# Reading a nanobody interface on TIM50

Human TIM50 is a subunit of the translocase that imports proteins across the mitochondrial inner membrane. The target here was its FCP1 homology domain, at a site where beta strands lie beside a helix.

Target sequence: YYQPPYTLVLELTGVLLHPEWSLATGWRFKKRPGIETLFQQLAPLYEIVIFTSETGMTAFPLIDSVDPHGFISYRLFRDATRYMDGHHVKDISCLNRDPARVVVVDCKKEAFRLQPYNGVALRPWDGNSDDRVLLDLSAFLKTI

Starting nanobody: QLQLQESGPGLVKPSETLSLTCTVSGGSISNRRYDWGWIRQPPGKGLEWIGHIYYDGYANYNPSLENRVTISVDTSKNQFSLKLSSVTAADTAVYYCARLPFFIDDPDAEDVRGQGTLVTVSS

Predicted structure:
């Protein structure tokens, strides 16, 4: 019966994850501090959706590992984006949700250029373990 | 008590294909938290990541090798494999299979590596 009143759309790279390359190990990732807290605190108010410019083959195992408790309702990948002027644009009309109740979080303003009023631009995470931005984001999204 | 064991020929002729299999015991290869990888160490040199594969079949390769390398997984046998084509003497190395966590800062996951197998490329 219950459905959260809002939809939160999150990117992976730069928002939740930081990719690192090493010759000894290849590509591996760091998780941004506060992901579990963000999901737990926002789940009562937001349906949580991953919408990433990565391909499904790249993103699928990352999402499985980041969300062990199953907070994420839907997963959308590069093939669900519109390619415009060299950018993968996230058209929220494809979500079949009230656009007045959708918030898009991305590091690139171009990603939400079709609905700029729905977007929250973050500085890309640099991999710093002292980062508190997801905690601040959680507090912000509870008030709006 | 997860264990990984490499198997395959220790001697390969130049221009042929190096083929190795890693058998996983004490745990399942169908694991959402890990990649299954191949790493090598040429004599007197450091470790070089060859590539890794997720249990659904999605693989990533070292760009320097990607034209010659194939990694595959057989979940029914709890195994994954390496094929490296067109080998030369430069491919002589100790080859390791490994379980690699996705996240480098995961306190609950450790790299697990096999004992390694020497593969010599020689005519």
């Amino acid at each position: 019966y219950y459905q959260p009143p809002y939809t939160l759309v999150l990117e992976l790279t730069g928002v939740l994850l930081h990719p690192e390359w090493s010759l000894a190990t290849g590509w591996r990732f760091k998780k941004r501090p506060g992901i579990e807290t963000l999901f737990q605190q926002l789940a009562p108010l937001y349906e949580i959706v991953i919408f990433t410019s990565e391909t499904g083959m790249t993103a699928f195992p990352l999402i499985d590992s980041v969300d062990p408790h199953g907070f994420i309702s839907y997963r959308l990948f590069r093939d669900a984006t519109r390619y415009m002027d060299g950018h993968h644009v996230k058209d929220i009309s494809c979500l079949n949700r009230d656009p007045a109740r959708v918030v898009v979080v991305d590091c690139k303003k171009e990603a939400f250029r079709l609905q700029p009023y729905n977007g929250v631009a973050l500085r890309p995470w640099d991999g710093n373990s002292d980062d508190r931005v997801l905690l601040d984001l959680s507090a912000f999204l509870k008030t709006i | 008590q997860l264990q990984l064991q490499e198997s395959g020929p220790g001697l390969v002729k130049p221009s042929e294909t190096l083929s190795l299999t890693c058998t996983v015991s004490g745990g399942s290869i169908s694991n959402r938290r890990y990649d299954w990888g191949w790493i090598r160490q040429p004599p007197g040199k450091g470790l070089e990541w060859i590539g890794h594969i997720y249990y659904d079949g999605y693989a990533n390769y070292n760009p320097s090798l990607e034209n010659r390398v194939t990694i595959s997984v057989d979940t029914s046998k709890n195994q994954f494999s390496l094929k490296l084509s067109s080998v030369t003497a430069a491919d002589t190395a100790v080859y390791y299979c490994a379980r690699l966590p996705f996240f480098i800062d995961d306190p609950d996951a450790e790299d697990v590596r096999g004992q390694g197998t020497l593969v010599t490329v020689s005519s």

All structures and outcomes below were computed, so they are plausible predictions that no measurement has verified. Numbering runs sequentially along each chain, without an antibody scheme.

In the starting model, the binder's CDR3 loop ran along target strand residues Arg28 to Lys31, while CDR1 and CDR2 met the helix from Met57 to Ser65. This was the first working design, the one on which new designs were built and judged until a better one replaced it.

## CDR3 and its neighbors along the strand

The first design changed phenylalanine 102 to asparagine and aspartate 105 to glutamate. Phe102 had touched target Pro61 and shared a backbone hydrogen bond with Phe29; Asp105 had touched target Lys30. This binder was predicted to match the working design. Asn102 hydrogen-bonded to target Ser65 and Glu105 formed a salt bridge with Lys30, perhaps offsetting the contacts lost.

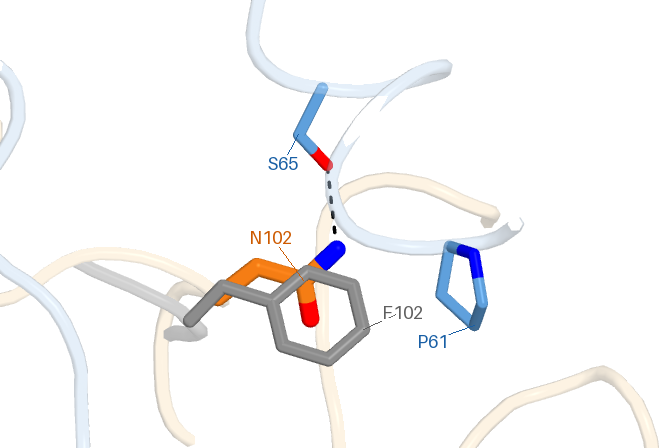
Phenylalanine 102 (gray) to asparagine (orange), with target Pro61 and Ser65 (blue). Dashes in these pictures mark polar contacts in a single prediction; the text goes by what most predictions agree on, which may be fewer bonds.

Next came arginine 32 to leucine and isoleucine 104 to glutamine. Arg32 had met target Asp64 and Ser65, while Ile104 had lain along target Arg28, Phe29 and Lys30. In the model, the pair made the binder less sticky. No reliable pose emerged to explain why.

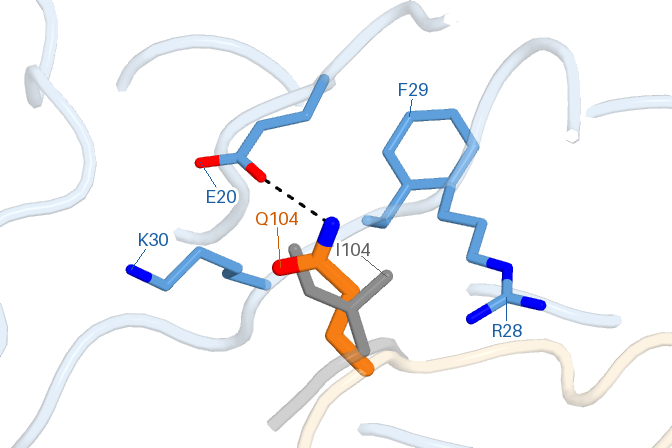
Isoleucine 104 to glutamine, with target Arg28, Phe29 and Lys30.

Phenylalanine 102 to tryptophan enlarged the ring beside target Pro61. Predicted binding ended up about as before. The placement was uncertain, but extra aromatic surface apparently offered nothing.

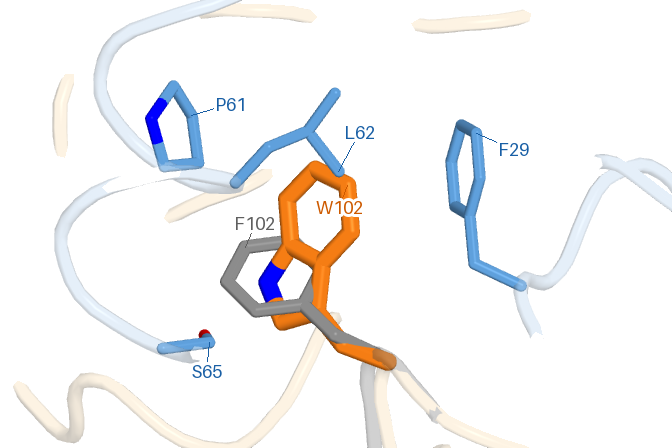
Phenylalanine 102 to tryptophan, with target Phe29, Pro61 and Leu62.

Phenylalanine 102 to tyrosine, with aspartate 105 to glutamate, revisited the contacts with target Pro61 and Lys30. The computed verdict was unfavorable. Without a dependable structure, the added hydroxyl could not be singled out.

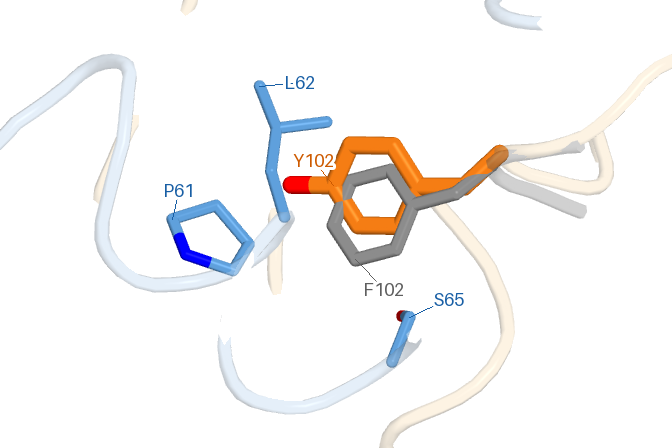
Phenylalanine 102 to tyrosine, with target Pro61, Leu62 and Ser65.

Tyrosine 54 to methionine and aspartate 105 to phenylalanine replaced a CDR2 ring on target Pro61 and the acid beside target Lys30. Binding was expected to weaken. The geometry was unresolved, though losing a negative charge near lysine may have contributed.

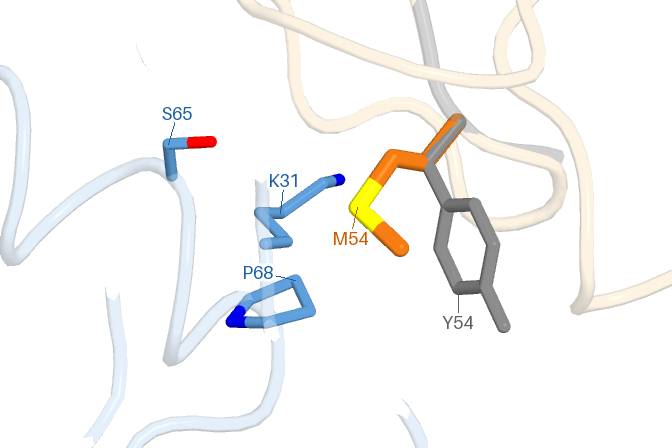
Tyrosine 54 to methionine, with the old binder overlaid on the new pose near target Lys31, Ser65 and Pro68.

Phenylalanine 102 to tyrosine, beside target Pro61, returned with aspartate 111 to leucine, which removed the salt-bridge partner of target Arg28. This binder was predicted to equal the working design. Its pose was unclear, but the tie suggested that the bridge was dispensable.

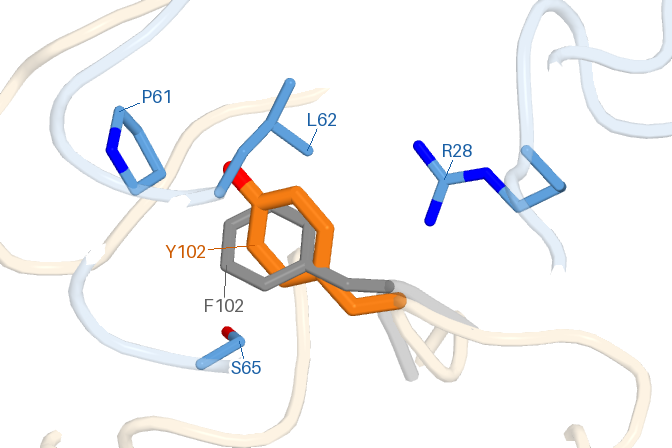
Phenylalanine 102 to tyrosine, with target Arg28, Pro61 and Ser65.

Phenylalanine 103 to glutamine accompanied aspartate 105 to glutamate, next to target Lys30. Phe103 had nestled between strand and helix, among target Leu17, Phe29, Lys31, Ser65 and Val66. The substitutions left the modelled binder less sticky. No trustworthy pose was found, but a polar amide probably suited this largely nonpolar pocket poorly.

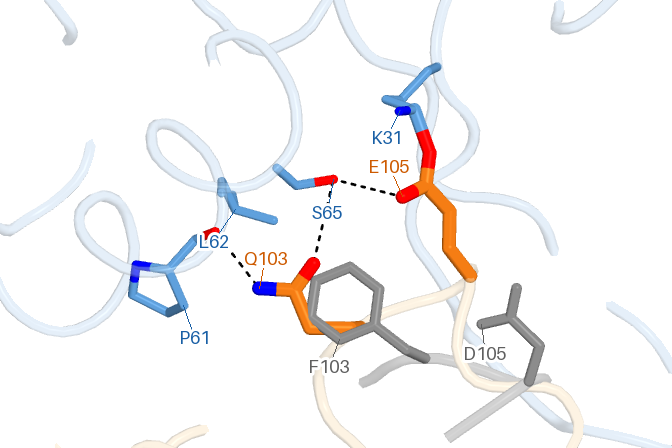
Phenylalanine 103 to glutamine and aspartate 105 to glutamate, with the old binder overlaid on the new pose near target Lys31, Pro61 and Ser65.

Tyrosine 58 to tryptophan and isoleucine 104 to valine altered contacts with target Met57 and Thr58 and with the strand, respectively. Predicted binding stayed about level. Trp58 reached target Pro61 but lost the hydrogen bond to Thr58, possibly an even trade, while Val104 kept the backbone bond to target Phe29. The starting sequence remained the working design.

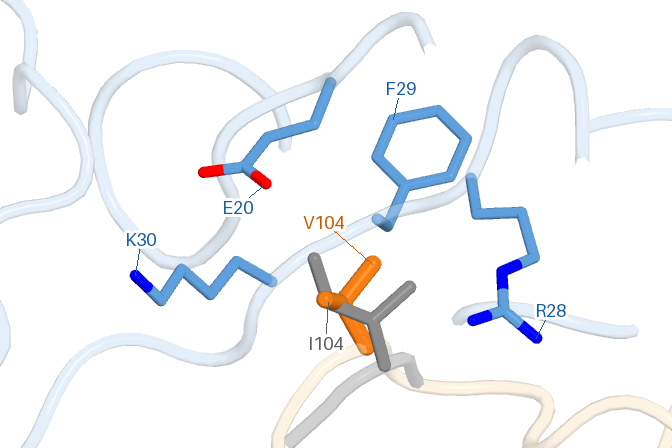
Isoleucine 104 to valine, with target Arg28, Phe29 and Lys30.

## CDR1 and the helix

Arginine 32 to serine and phenylalanine 102 to isoleucine shrank side chains that had rested on target Asp64 and Pro61. This binder was predicted to outbind the working design by a wide margin, and replaced it. Both positions kept their backbone hydrogen bonds. Ile102 no longer touched target Pro61, but binder Tyr55 and Asp56 did, and Tyr55 hydrogen-bonded to target Asp64. Beta-branched isoleucine favors an extended backbone and may have steadied the pairing with target Phe29, although this design could not separate the two substitutions.

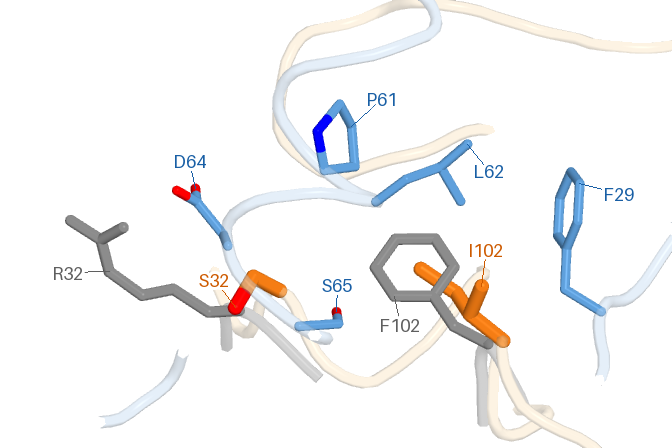
Phenylalanine 102 to isoleucine and arginine 32 to serine, with target Phe29, Pro61, Asp64 and Ser65.

Serine 32 to arginine, beside target Asp64, then came with aspartate 35 to tyrosine. Asp35 had only grazed target Trp27 and Arg28. The binder ended up with better predicted binding, and both substitutions were kept. Arg32 reached target Pro68, and Tyr35 and Leu100 settled against target Arg28. These gains seemingly outweighed the loss of the helix contacts made by binder Tyr55 and Asp56.

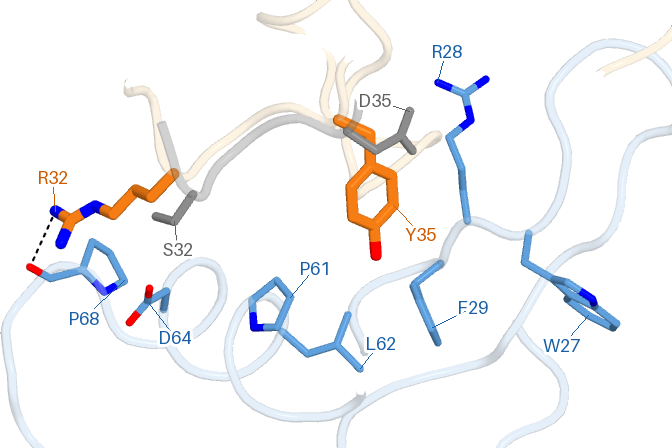
Serine 32 to arginine and aspartate 35 to tyrosine, with target Trp27, Arg28, Asp64 and Pro68.

## The rim and the pocket

Asparagine 60 to glutamine lengthened a CDR2 residue with no lasting target contact. The computed verdict was slightly beneficial, and Gln60 joined the working design. It made no consistent contact either, leaving the gain unexplained.

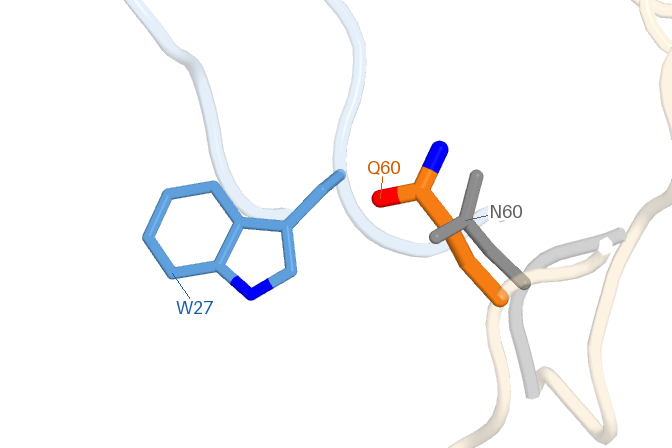
Asparagine 60 to glutamine, with target Trp27.

Arginine 33 to glutamine and aspartate 111 to glutamate changed a residue brushing target Ser65 and the partner of target Arg28. The grip was expected to weaken slightly. Both interactions survived, but binder Arg32, Leu100 and Ile104 gave up some packing, which might account for the dip.

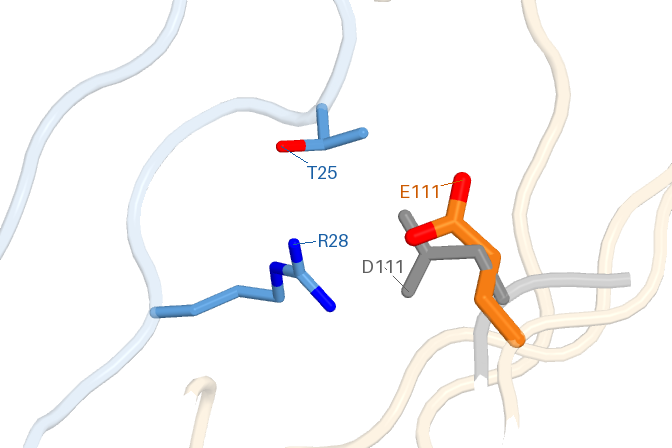
Aspartate 111 to glutamate, with target Thr25 and Arg28.

Phenylalanine 103 to tyrosine added a hydroxyl to the ring against target Leu17 and Phe29. This binder matched the working design in predicted affinity and was not kept. Tyr103 stayed in the pocket and hydrogen-bonded to target Ser65 and the Leu62 backbone, perhaps just repaying the cost of taking its hydroxyl out of water.

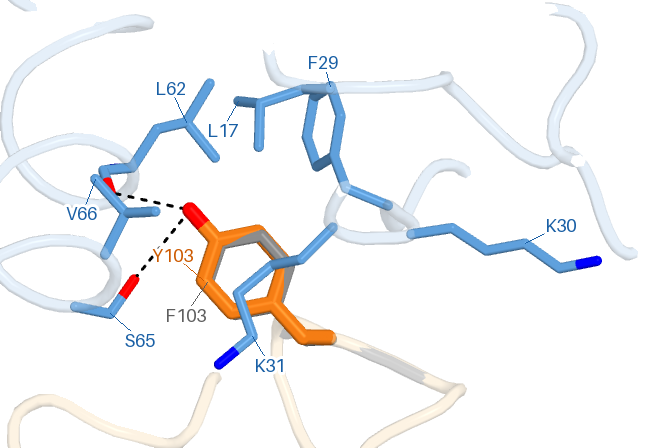
Phenylalanine 103 to tyrosine, with target Leu17, Phe29, Leu62 and Ser65.

Serine 30 to lysine added charge at a CDR1 position without a steady target partner. It made the modelled binder neither more nor less sticky and was set aside. Lys30 was apparently too distant to matter.

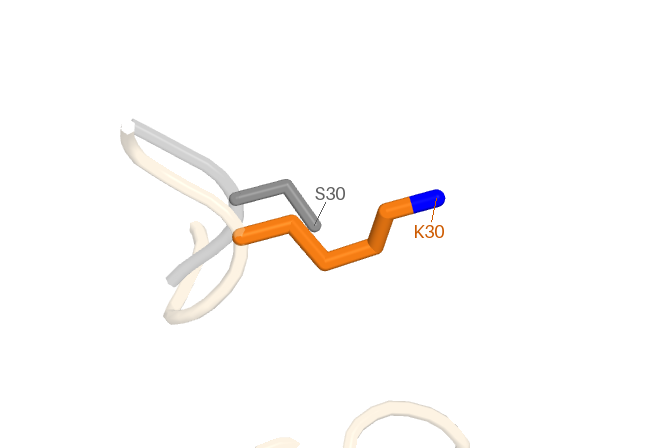
Serine 30 to lysine, with no target residue near enough to draw.

Alanine 59 to threonine, away from the contacts, was paired with aspartate 105 to glutamate, against target Lys30. Predicted binding was much as before, so neither was retained. Thr59 stayed unengaged, while Glu105 formed a salt bridge with Lys30. Such bridges often add little when water competes, as it may have here.

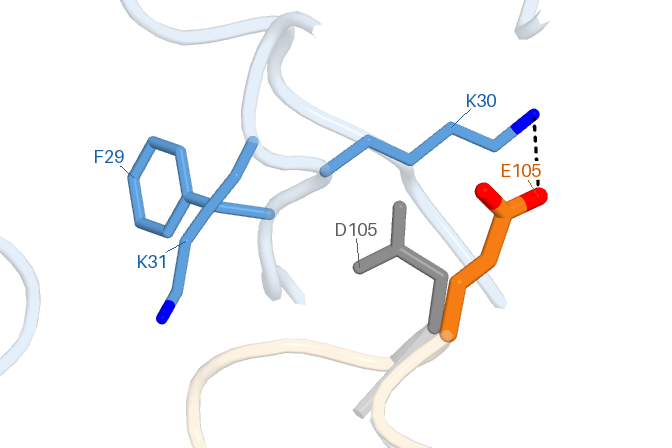
Aspartate 105 to glutamate, with target Phe29, Lys30 and Lys31.

## Side chains facing the helix

Arginine 32 to serine, now alone, shortened the residue spanning target Asp64 and Pro68. The computed effect was detrimental, so arginine stayed. Ser32 retained the contacts with target Asp64 and Ser65 but missed Pro68, suggesting that reach mattered. This also pointed to Ile102 as the source of the earlier large gain, though the surrounding sequence differed.

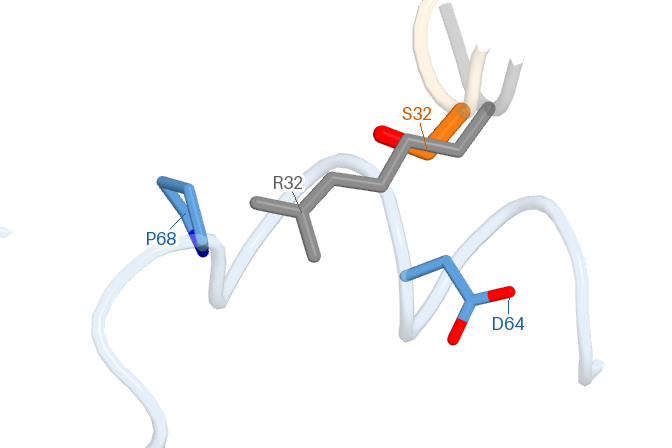
Arginine 32 to serine, with target Asp64 and Pro68.

Tyrosine 54 to aspartate came with aspartate 105 to glutamate. Tyr54 had covered target Pro61 and hydrogen-bonded to Asp64, while Asp105 had touched target Lys30. Binding was expected to weaken sharply. The binder adopted a different pose, with Glu105 disengaged and Asp54 bridging to target Arg78 near the like-charged target Glu54. Since Glu105 had been tolerated in some other designs, the likelier cause was replacing a ring with an acid near target Asp64.

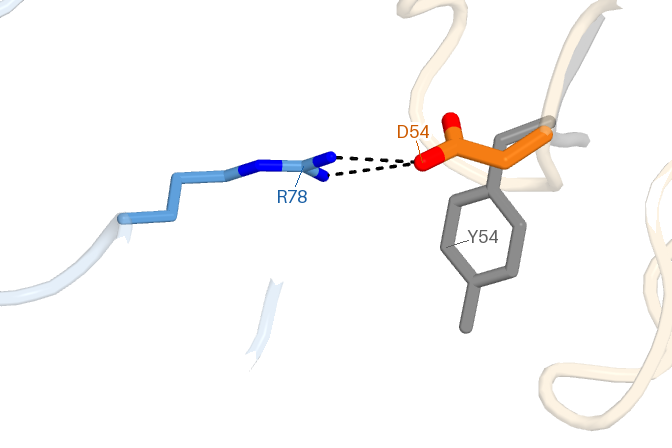
Tyrosine 54 to aspartate, with the old binder overlaid on the new pose near target Arg78.

Phenylalanine 103 to valine removed the ring from the pocket lined by target Leu17 and Phe29. This binder was predicted to fall far below the working design. Val103 only skimmed target Phe29, Lys31 and Ser65, suggesting that the pocket needed bulk as well as hydrophobicity.

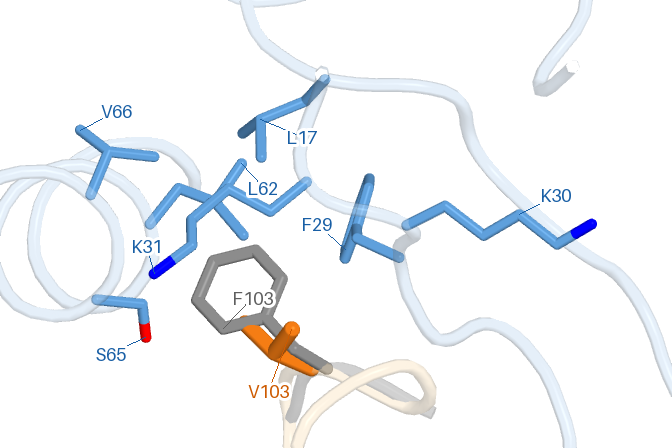
Phenylalanine 103 to valine, with target Leu17, Phe29, Lys31 and Ser65.

Arginine 33 to histidine and tyrosine 54 to methionine altered a faint contact with target Ser65 and firmer ones with Pro61 and Asp64. The modelled binder was about as sticky as before, and neither was adopted. His33 made no steady contact. Met54 lost the hydrogen bond but still covered Pro61, so nonpolar packing may have been this position's main job.

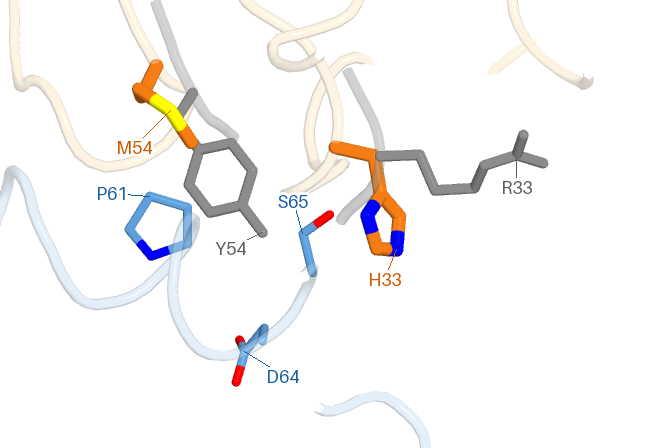
Tyrosine 54 to methionine and arginine 33 to histidine, with target Pro61, Asp64 and Ser65.

## The whole interface

The best design carried aspartate 35 to tyrosine, asparagine 60 to glutamine and phenylalanine 102 to isoleucine. It was predicted to bind far better than the start, with a confidently modelled interface.

Final nanobody: QLQLQESGPGLVKPSETLSLTCTVSGGSISNRRYYWGWIRQPPGKGLEWIGHIYYDGYAQYNPSLENRVTISVDTSKNQFSLKLSSVTAADTAVYYCARLPIFIDDPDAEDVRGQGTLVTVSS

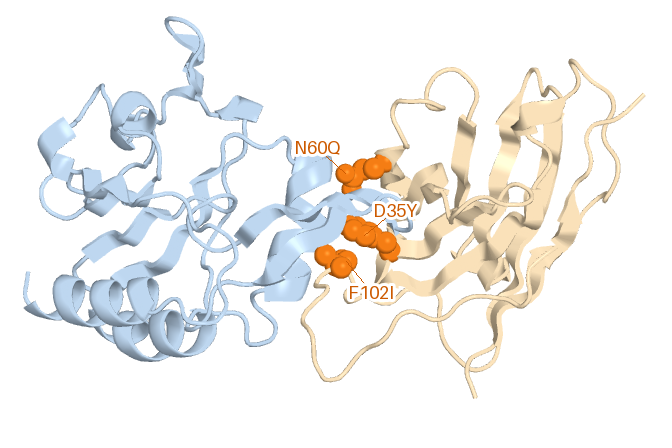
The final complex, with the target pale blue, the binder pale orange and side chains differing from the start as orange spheres.

The predictions favored a CDR3 that paired its backbone with target Phe29 through positions 102 and 104 and filled the adjacent pocket with phenylalanine or tyrosine at 103. Isoleucine appeared preferable to a ring at 102. Along the helix, they favored arginine's reach at binder position 32 and a sizeable packing side chain at 54. Binder Tyr35 lay against target Arg28, Tyr58 against Met57 and Thr58, and framework Trp49 against the turn around Ala24, though none was tested alone.

The predictions argued against a small or polar residue at binder position 103, serine in place of Arg32, and probably an acid at 54. Extra salt bridges and hydrogen bonds brought little predicted benefit, so this surface seemed chiefly to reward well-fitted packing around a paired backbone.